# Mutations in an antibody Fv designed against an Enterococcus cyclophilin-like fold protein

The target is a cyclophilin-like fold protein from Enterococcus, or possibly one domain of it: MIRLRINGTEFHVVLEKNSAVKKLQEILPDTFSMNDLHQNEKYYDLSQKLPTNAQRVGMIEAGDVMLYGNSTLVIFYHSFETSYSYTRIGRIKNEGNLADQLGNGALEVERIH

The starting binder is an antibody Fv: VH: QVQLVQSGAELKKPGASVKLSCKASGYDFDNHQISWVKQATGQGLEWIGEIDPLVDDTYYNEKFKGRATLTADKSTSTAYMELRSLRSEDSAVYFCAREKYKLGLDIWGTGTTVTVSS VL: DIQMTQSPSSLSASVGDRVTITCKASDHIRGYLAWYQQKPGQAPRLLISGASTLQTGVPSRFSGSGTGKDYTLTISSLQPEDFATYYCQQVYRLPRTFGGGTKVEIK

Structure prediction before any mutation:
């Protein structure tokens, strides 16, 4: 599990068990900025490539945490169909209204240890 | 420098096949999809299909499905489009272009002219 | 397939004019729209992504707007180098369809 503080709110990411997640936990900074993409998702380009097992997911759900390509970490805050492939990283647990909590702009994210 | 370098012009007869190449440099080839776009002389842009080199998945415009084949060679960072059973209406410039994740086609090759004539 | 209807198909304008080009999608595309400029003999150039985000090196006289199905590209003060054909493209669903293009001619 990874704990993130965003806009004063703590979020818990329930992690998948895979090599991408293992490497992510080693390299994810204690603080980082996420950019907004089309008012649907936040993304952060990692400093290192991760191992991948990308697959079609068909449907994104709000709260999904994914890896696009080998270095782009994505948090989705709306649900929609997609044709893109992702490596699944995890899911935000008990997010309430995630769109309201994250807003439409860039985010400053703090990883809580 | 990020660029896509396309193969040279092709002159073909009806019924032949052509295989066009698109060599990427200056970026991580596996991290971006590559689209192929047709433009006949004096006409608009027509999306043919795309390939995701990371997972080797392809998607085609139905108009080209069954005649076009997209492939990628990760070891040479090169995408390919083969177009079979050529007709005169296949005469066009064919572009390859890199997708920036959900933002559109940010890097374009210079295009390959294919001429199909008897 | 999502059809992209672009209008006008061509226009003539003078240097300094405000030019507006429209692109209408047959279904909602949620802002997943790109605009391209193409000059004769050249590959297209990405101008705007996400309906409104200006690409690096694109002059500030270019702007984009729109939501849902209806999108616009605006050139606030047309310059001689803006003579080109402009295309929209939706990147929301497959196939990634283009608009029919708008040829802008400078008087």

Binder residues carry the prefix HC (heavy chain) or LC (light chain), and unprefixed residues belong to the target. Numbering runs sequentially along each chain.

The site combines strand residues, including L37, E41 and Y68, with loops bearing H38, K49, R56, N70 and the stretch from S83 to Y86. It thus mixes aromatic and aliphatic surface with charges and hydrogen-bonding groups. All structures and outcomes described here are computed predictions, plausible but untested by experiment. Each mutant is built on and compared with the reference, the best design so far.

## HC D57S

HC D57, in CDR-H2, lies against R56 and forms a salt bridge with it. Put simply, the mutation to serine is predicted to leave binding about as it was. The serine finds no lasting partner, which suggests that the salt bridge contributes little, as is common for exposed ion pairs. The starting design remains the reference.

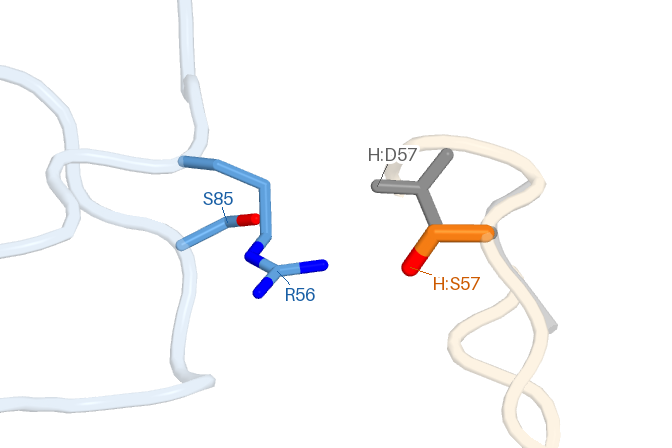
HC D57S is shown with the old side chain in gray, the new one in orange, and target residues R56 and S85 in blue. Only one of the repeated predictions is pictured each time, with dashes for its possible hydrogen bonds; only those that persist from model to model count as bonds in the text.

## HC L103S

HC L103, in CDR-H3, rests against L37. After its mutation to serine, the binder is expected to hold the target about as tightly as the reference does. Serine only grazes L37 and H38, so this hydrophobic contact appears dispensable. The mutation is not kept.

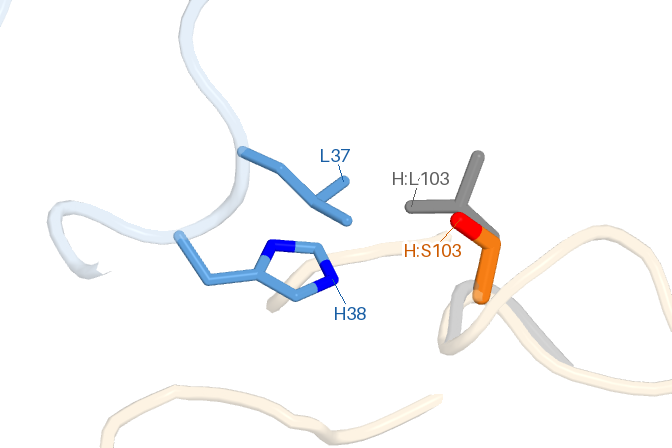
HC L103S is shown beside L37 and H38.

## HC H32I and HC Y101Q

HC H32, in CDR-H1, only brushes Y68. HC Y101, in CDR-H3, nestles among L37, E41, Y68, Y84 and Y86, and hydrogen-bonds to E41 and Y86. As far as predicted binding goes, the pair of mutations is highly detrimental and is dropped. The mutant cannot be placed reliably on the target. Loss of the tyrosine is a plausible cause, although the two effects are not separated.

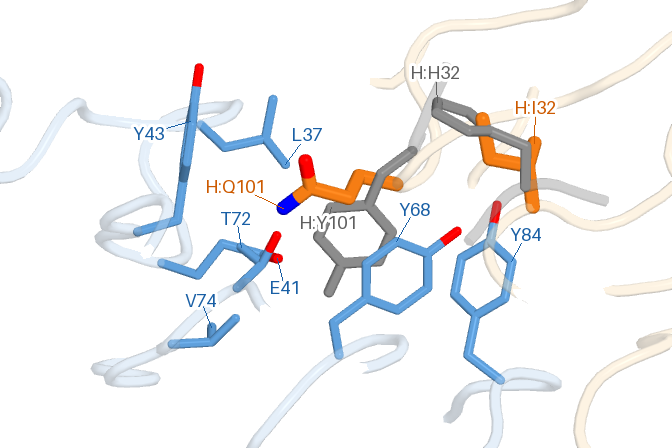
HC Y101Q and HC H32I are shown with target residues including L37, E41, Y68 and Y84.

## HC Y101E and LC R30T

Glutamate replaces the same tyrosine, while threonine replaces LC R30, a CDR-L1 residue hydrogen-bonded to N40. Together they make the modelled binder stick less tightly, and neither is kept. HC E101 still contacts Y68, Y84 and Y86, but brings a negative charge close to E41, and LC T30 scarcely reaches N40. Repulsion and the lost hydrogen bonds may each contribute.

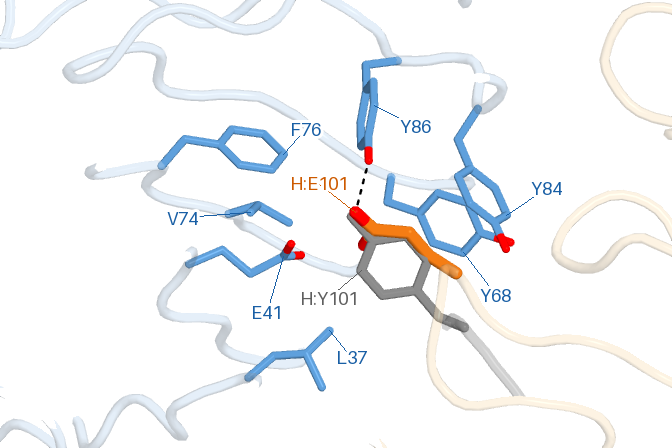
HC Y101E is shown with neighbours including E41, Y68, Y84 and Y86.

## HC K102L

HC K102, in CDR-H3, lies along L37 and Y84, forms a salt bridge with E41, and hydrogen-bonds through its backbone to H38. After the mutation to leucine, the predicted hold is looser, so lysine stays. Leucine preserves the contacts with L37, Y84 and H38 but cannot pair with E41, pointing to the positive charge as the missing ingredient.

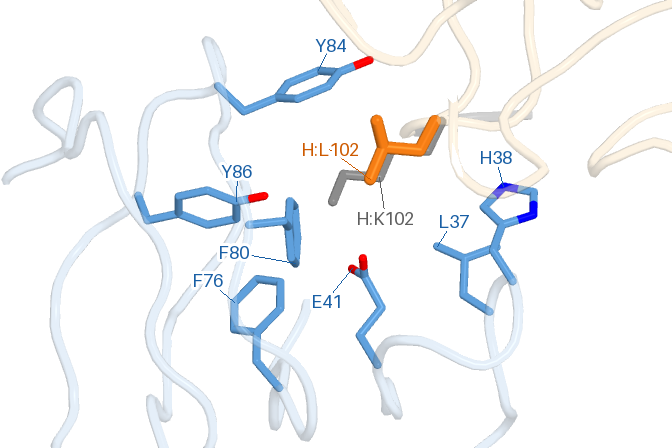
HC K102L is shown with neighbours including L37, H38, E41 and Y84.

## HC Q33H and HC D57A

HC Q33, in CDR-H1, leans on Y84, and HC D57 pairs with R56. For computed binding, mutating them to histidine and alanine is beneficial, and this mutant becomes the reference. HC H33 also sits against Y84, while HC A57 has no persistent contact. An imidazole ring may suit the aromatic Y84 better than a flexible amide does, but neither mutation is tested alone, so the gain belongs to the pair.

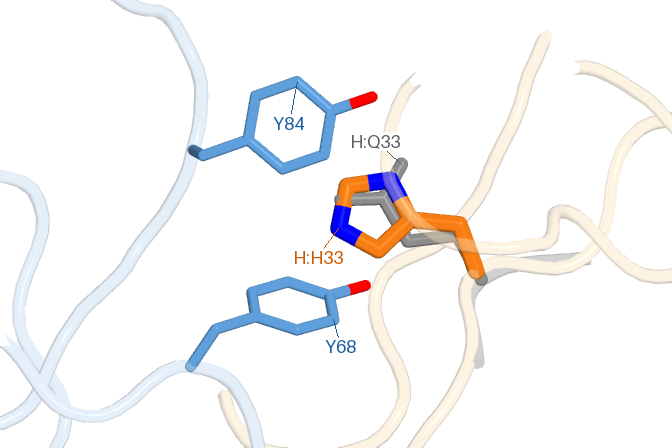
HC Q33H is shown beside Y68 and Y84.

## LC Q55E

LC Q55, in CDR-L2, has no sustained contact with the target. The mutation to glutamate is predicted to make the binder stick more tightly, and it joins HC Q33H and HC D57A in the reference. The glutamate does not engage the target either. Elsewhere, HC Y59 gains a hydrogen bond to R56, while LC R30 loses its bond to N40 and LC Y32 those to N40 and E41. These shifts do not clearly explain the improvement.

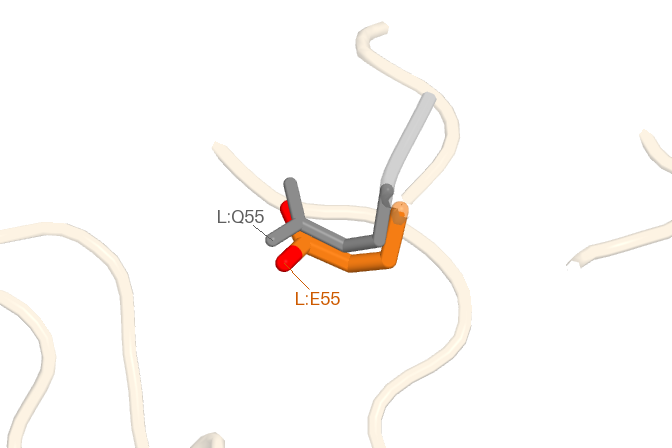
LC Q55E is shown with no target residue near enough to draw.

## HC D52P and HC Y101R

Proline replaces HC D52, a CDR-H2 residue that skims S85, and arginine replaces HC Y101 among the target's tyrosines. After these mutations, the binder is expected to hold far more loosely than the reference, which stands. No dependable binding arrangement emerges. Arginine may fit poorly despite the nearby E41, and proline may distort its loop.

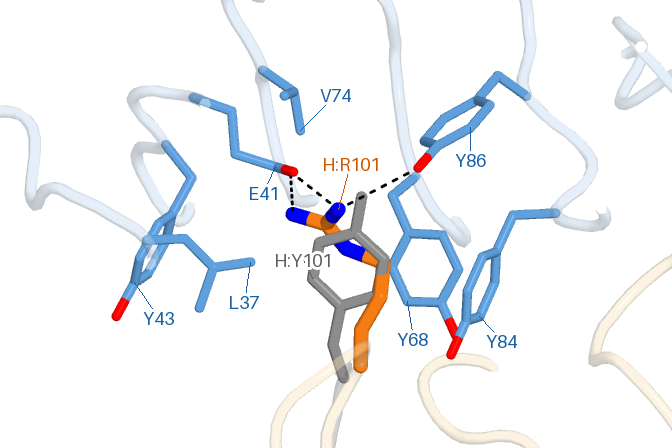
HC Y101R is shown with neighbours including E41, Y68, Y84 and Y86.

## LC R96F

In the reference, LC R96 of CDR-L3 makes only glancing contact with S83 and Y84. As far as modelled binding goes, phenylalanine here is detrimental and is not adopted. The ring finds no stable partner on the target, and so small a change in contacts leaves the result unexplained.

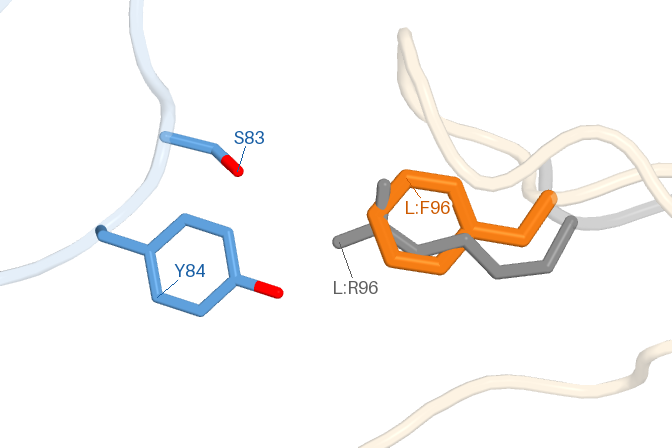
LC R96F is shown beside S83 and Y84.

## HC Y59N and HC Y101G

HC Y59, in CDR-H2, lies against R56 and S83, hydrogen-bonding to R56 and the S83 backbone. It becomes asparagine, while HC Y101 becomes glycine. Put simply, this mutant is predicted to stick far less tightly, and it is discarded. Its position on the target is uncertain. Removing these rings probably sacrifices much packing, although the share of each is unknown.

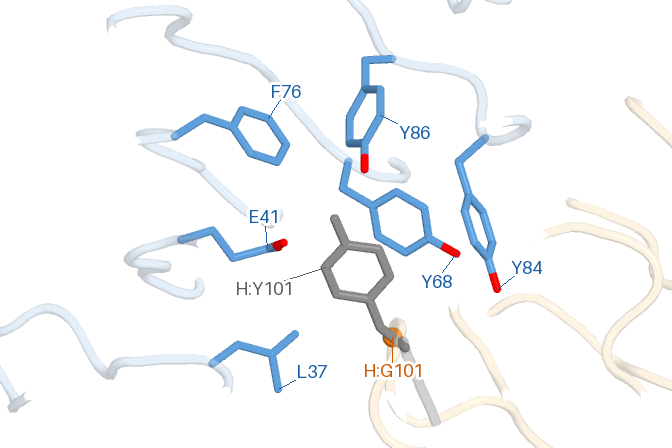
HC Y101G is shown with neighbours including L37, E41, Y68 and Y86.

## HC N31S

HC N31, in CDR-H1, hydrogen-bonds to the backbone and side chain of N70. After the mutation to serine, the computed hold is much looser than that of the reference, so asparagine stays. Serine makes only faint contact with Y68 and N70. Although polar, it is probably too short to reproduce the bonds of the amide.

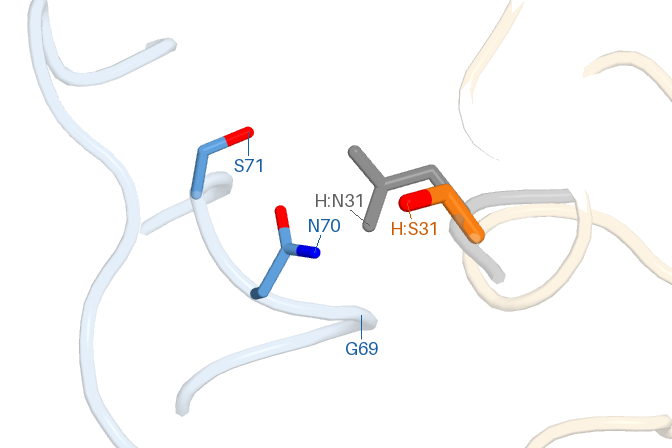
HC N31S is shown beside G69, N70 and S71.

## HC D52K

This mutation reverses the charge of HC D52, which lightly touches S85. For predicted binding, it is strongly detrimental and is rejected. Lysine hydrogen-bonds to the S83 backbone, while HC Y59 loses its own bond there and its contacts with R56. The new contact seems to come at the expense of a neighbour's more valuable ones.

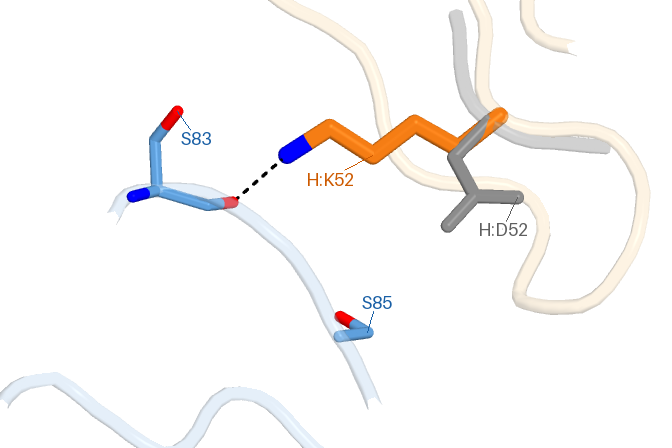
HC D52K is shown beside S83 and S85.

## HC H33P and HC V55A

HC H33 rests on Y84, and HC V55, in CDR-H2, covers A54 and S85. Mutating them to proline and alanine makes the modelled binder stick far less tightly, and the reference stands. Proline gives up Y84 and merely brushes Y68, while alanine hardly reaches A54 and S85. Contacts also shift at HC N31, HC L54 and HC Y59. Lost packing at either mutated position could be responsible.

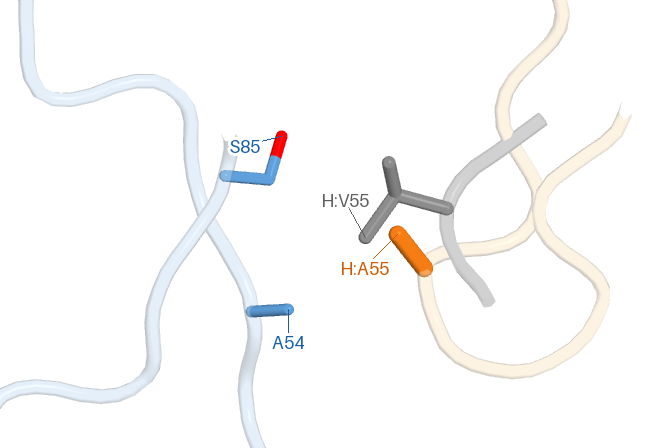
HC V55A is shown beside A54 and S85.

## HC L103T and LC R96L

HC L103 contacts L37, and LC R96 lies at the fringe of S83 and Y84. After both mutations, the binder is expected to hold far more loosely, and neither is kept. Threonine only grazes L37 and H38, leucine makes no lasting contact, and HC N31, HC L54 and HC V55 each lose interactions. The earlier single mutants cast more suspicion on losing the arginine, but they involve different replacements.

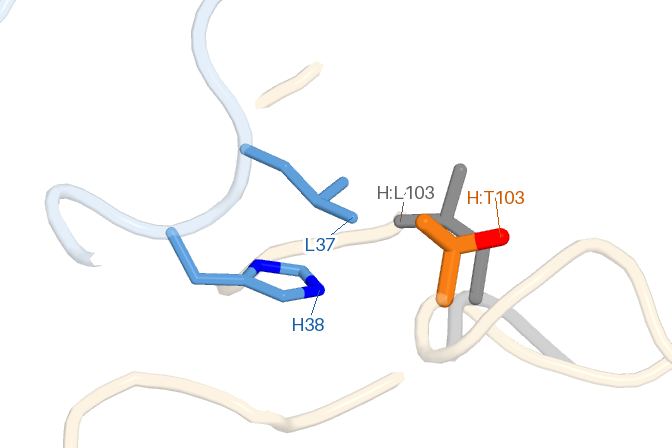
HC L103T is shown beside L37 and H38.

## HC H33P and LC T53K

Proline again replaces HC H33 against Y84, now with lysine at LC T53, a CDR-L2 position without a regular target partner. As far as computed binding goes, the combination is very detrimental and is set aside. Proline loses Y84, HC N31 loses its bond to the N70 side chain, and lysine just reaches Y43. The recurrence of these losses suggests, without proving, that proline disturbs CDR-H1.

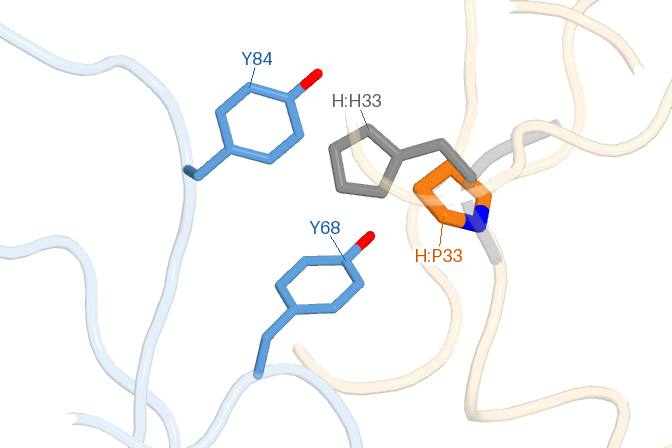
HC H33P is shown beside Y68 and Y84.

## HC Y101L and LC G50H

Leucine replaces HC Y101, the partner of E41 and Y86, and histidine replaces LC G50, which skims H38 from CDR-L2. In short, the mutant is predicted to stick much less tightly and is not retained. No trustworthy complex is obtained. Leucine lacks the flat ring and hydroxyl of tyrosine, although added bulk near H38 may also matter.

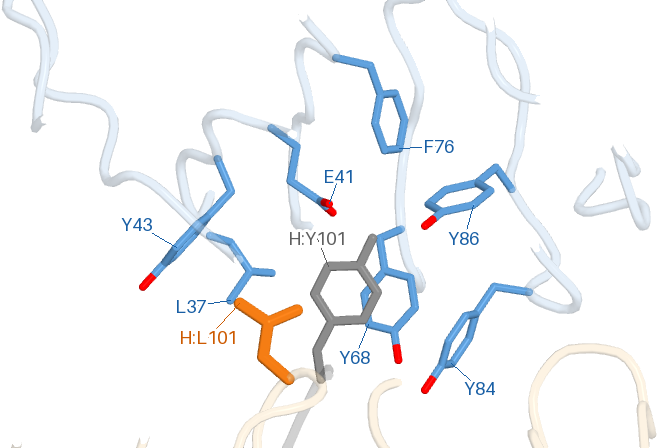
HC Y101L is shown with neighbours including L37, E41, Y68 and Y86.

## HC Y101W

Here HC Y101, with its aromatic packing and bonds to E41 and Y86, is mutated alone. With tryptophan in its place, the predicted hold is far looser, and the reference is unchanged. The indole keeps most of the packing and the bond to Y86, and also reaches Y43, T72 and V74. However, it loses E41, and HC Y59 loses its bond to R56. Extra surface apparently cannot replace the fit and hydroxyl of tyrosine.

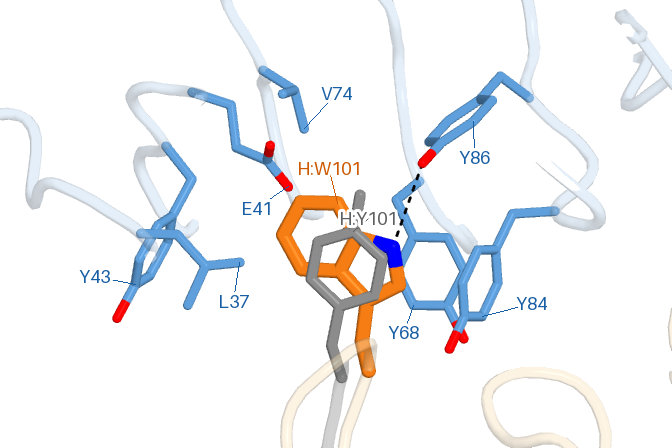
HC Y101W is shown with neighbours including E41, Y43, V74 and Y86.

## The resulting design and the preferences of the target

The best design carries HC Q33H, HC D57A and LC Q55E, and is predicted to bind far better than the starting Fv, with a confidently modelled interface: VH: QVQLVQSGAELKKPGASVKLSCKASGYDFDNHHISWVKQATGQGLEWIGEIDPLVDATYYNEKFKGRATLTADKSTSTAYMELRSLRSEDSAVYFCAREKYKLGLDIWGTGTTVTVSS VL: DIQMTQSPSSLSASVGDRVTITCKASDHIRGYLAWYQQKPGQAPRLLISGASTLETGVPSRFSGSGTGKDYTLTISSLQPEDFATYYCQQVYRLPRTFGGGTKVEIK

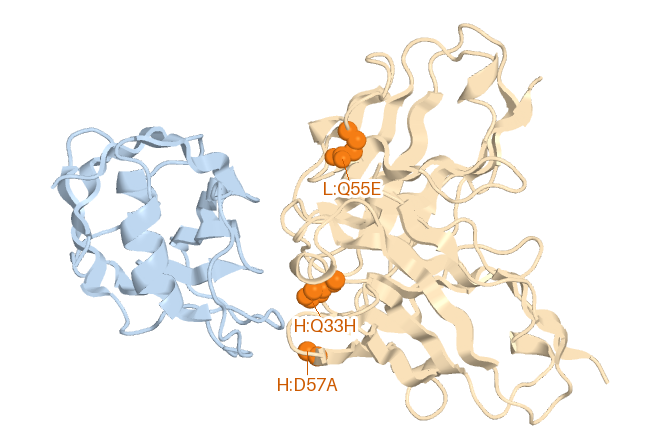
The final complex is shown with the target in pale blue, the binder in pale orange, and the mutated side chains as orange spheres.

The predictions favor an interface carried by the heavy chain. At its centre, tyrosine at HC 101 fits among L37, Y68, Y84 and Y86 while bonding to E41, and every mutant lacking it fares worse. Beside it, they favor a positive side chain at HC 102 to pair with E41, and in CDR-H1 an amide at HC 31 to bond with N70. The best design also sets HC H33 against Y84, HC V55 against A54 and S85, and HC Y59 against R56 and S83, although these positions are varied only in pairs. The contacts of HC D28 with K49 and HC E99 with Y84 persist but are untested.

The salt bridge at HC 57 appears dispensable, and HC 103 tolerates serine in the starting design. Glutamate at LC 55 and arginine at LC 96 are favored despite little direct contact. The predictions argue against lysine at HC 52, a larger ring at HC 101 and, more tentatively, proline at HC 33 or HC 52.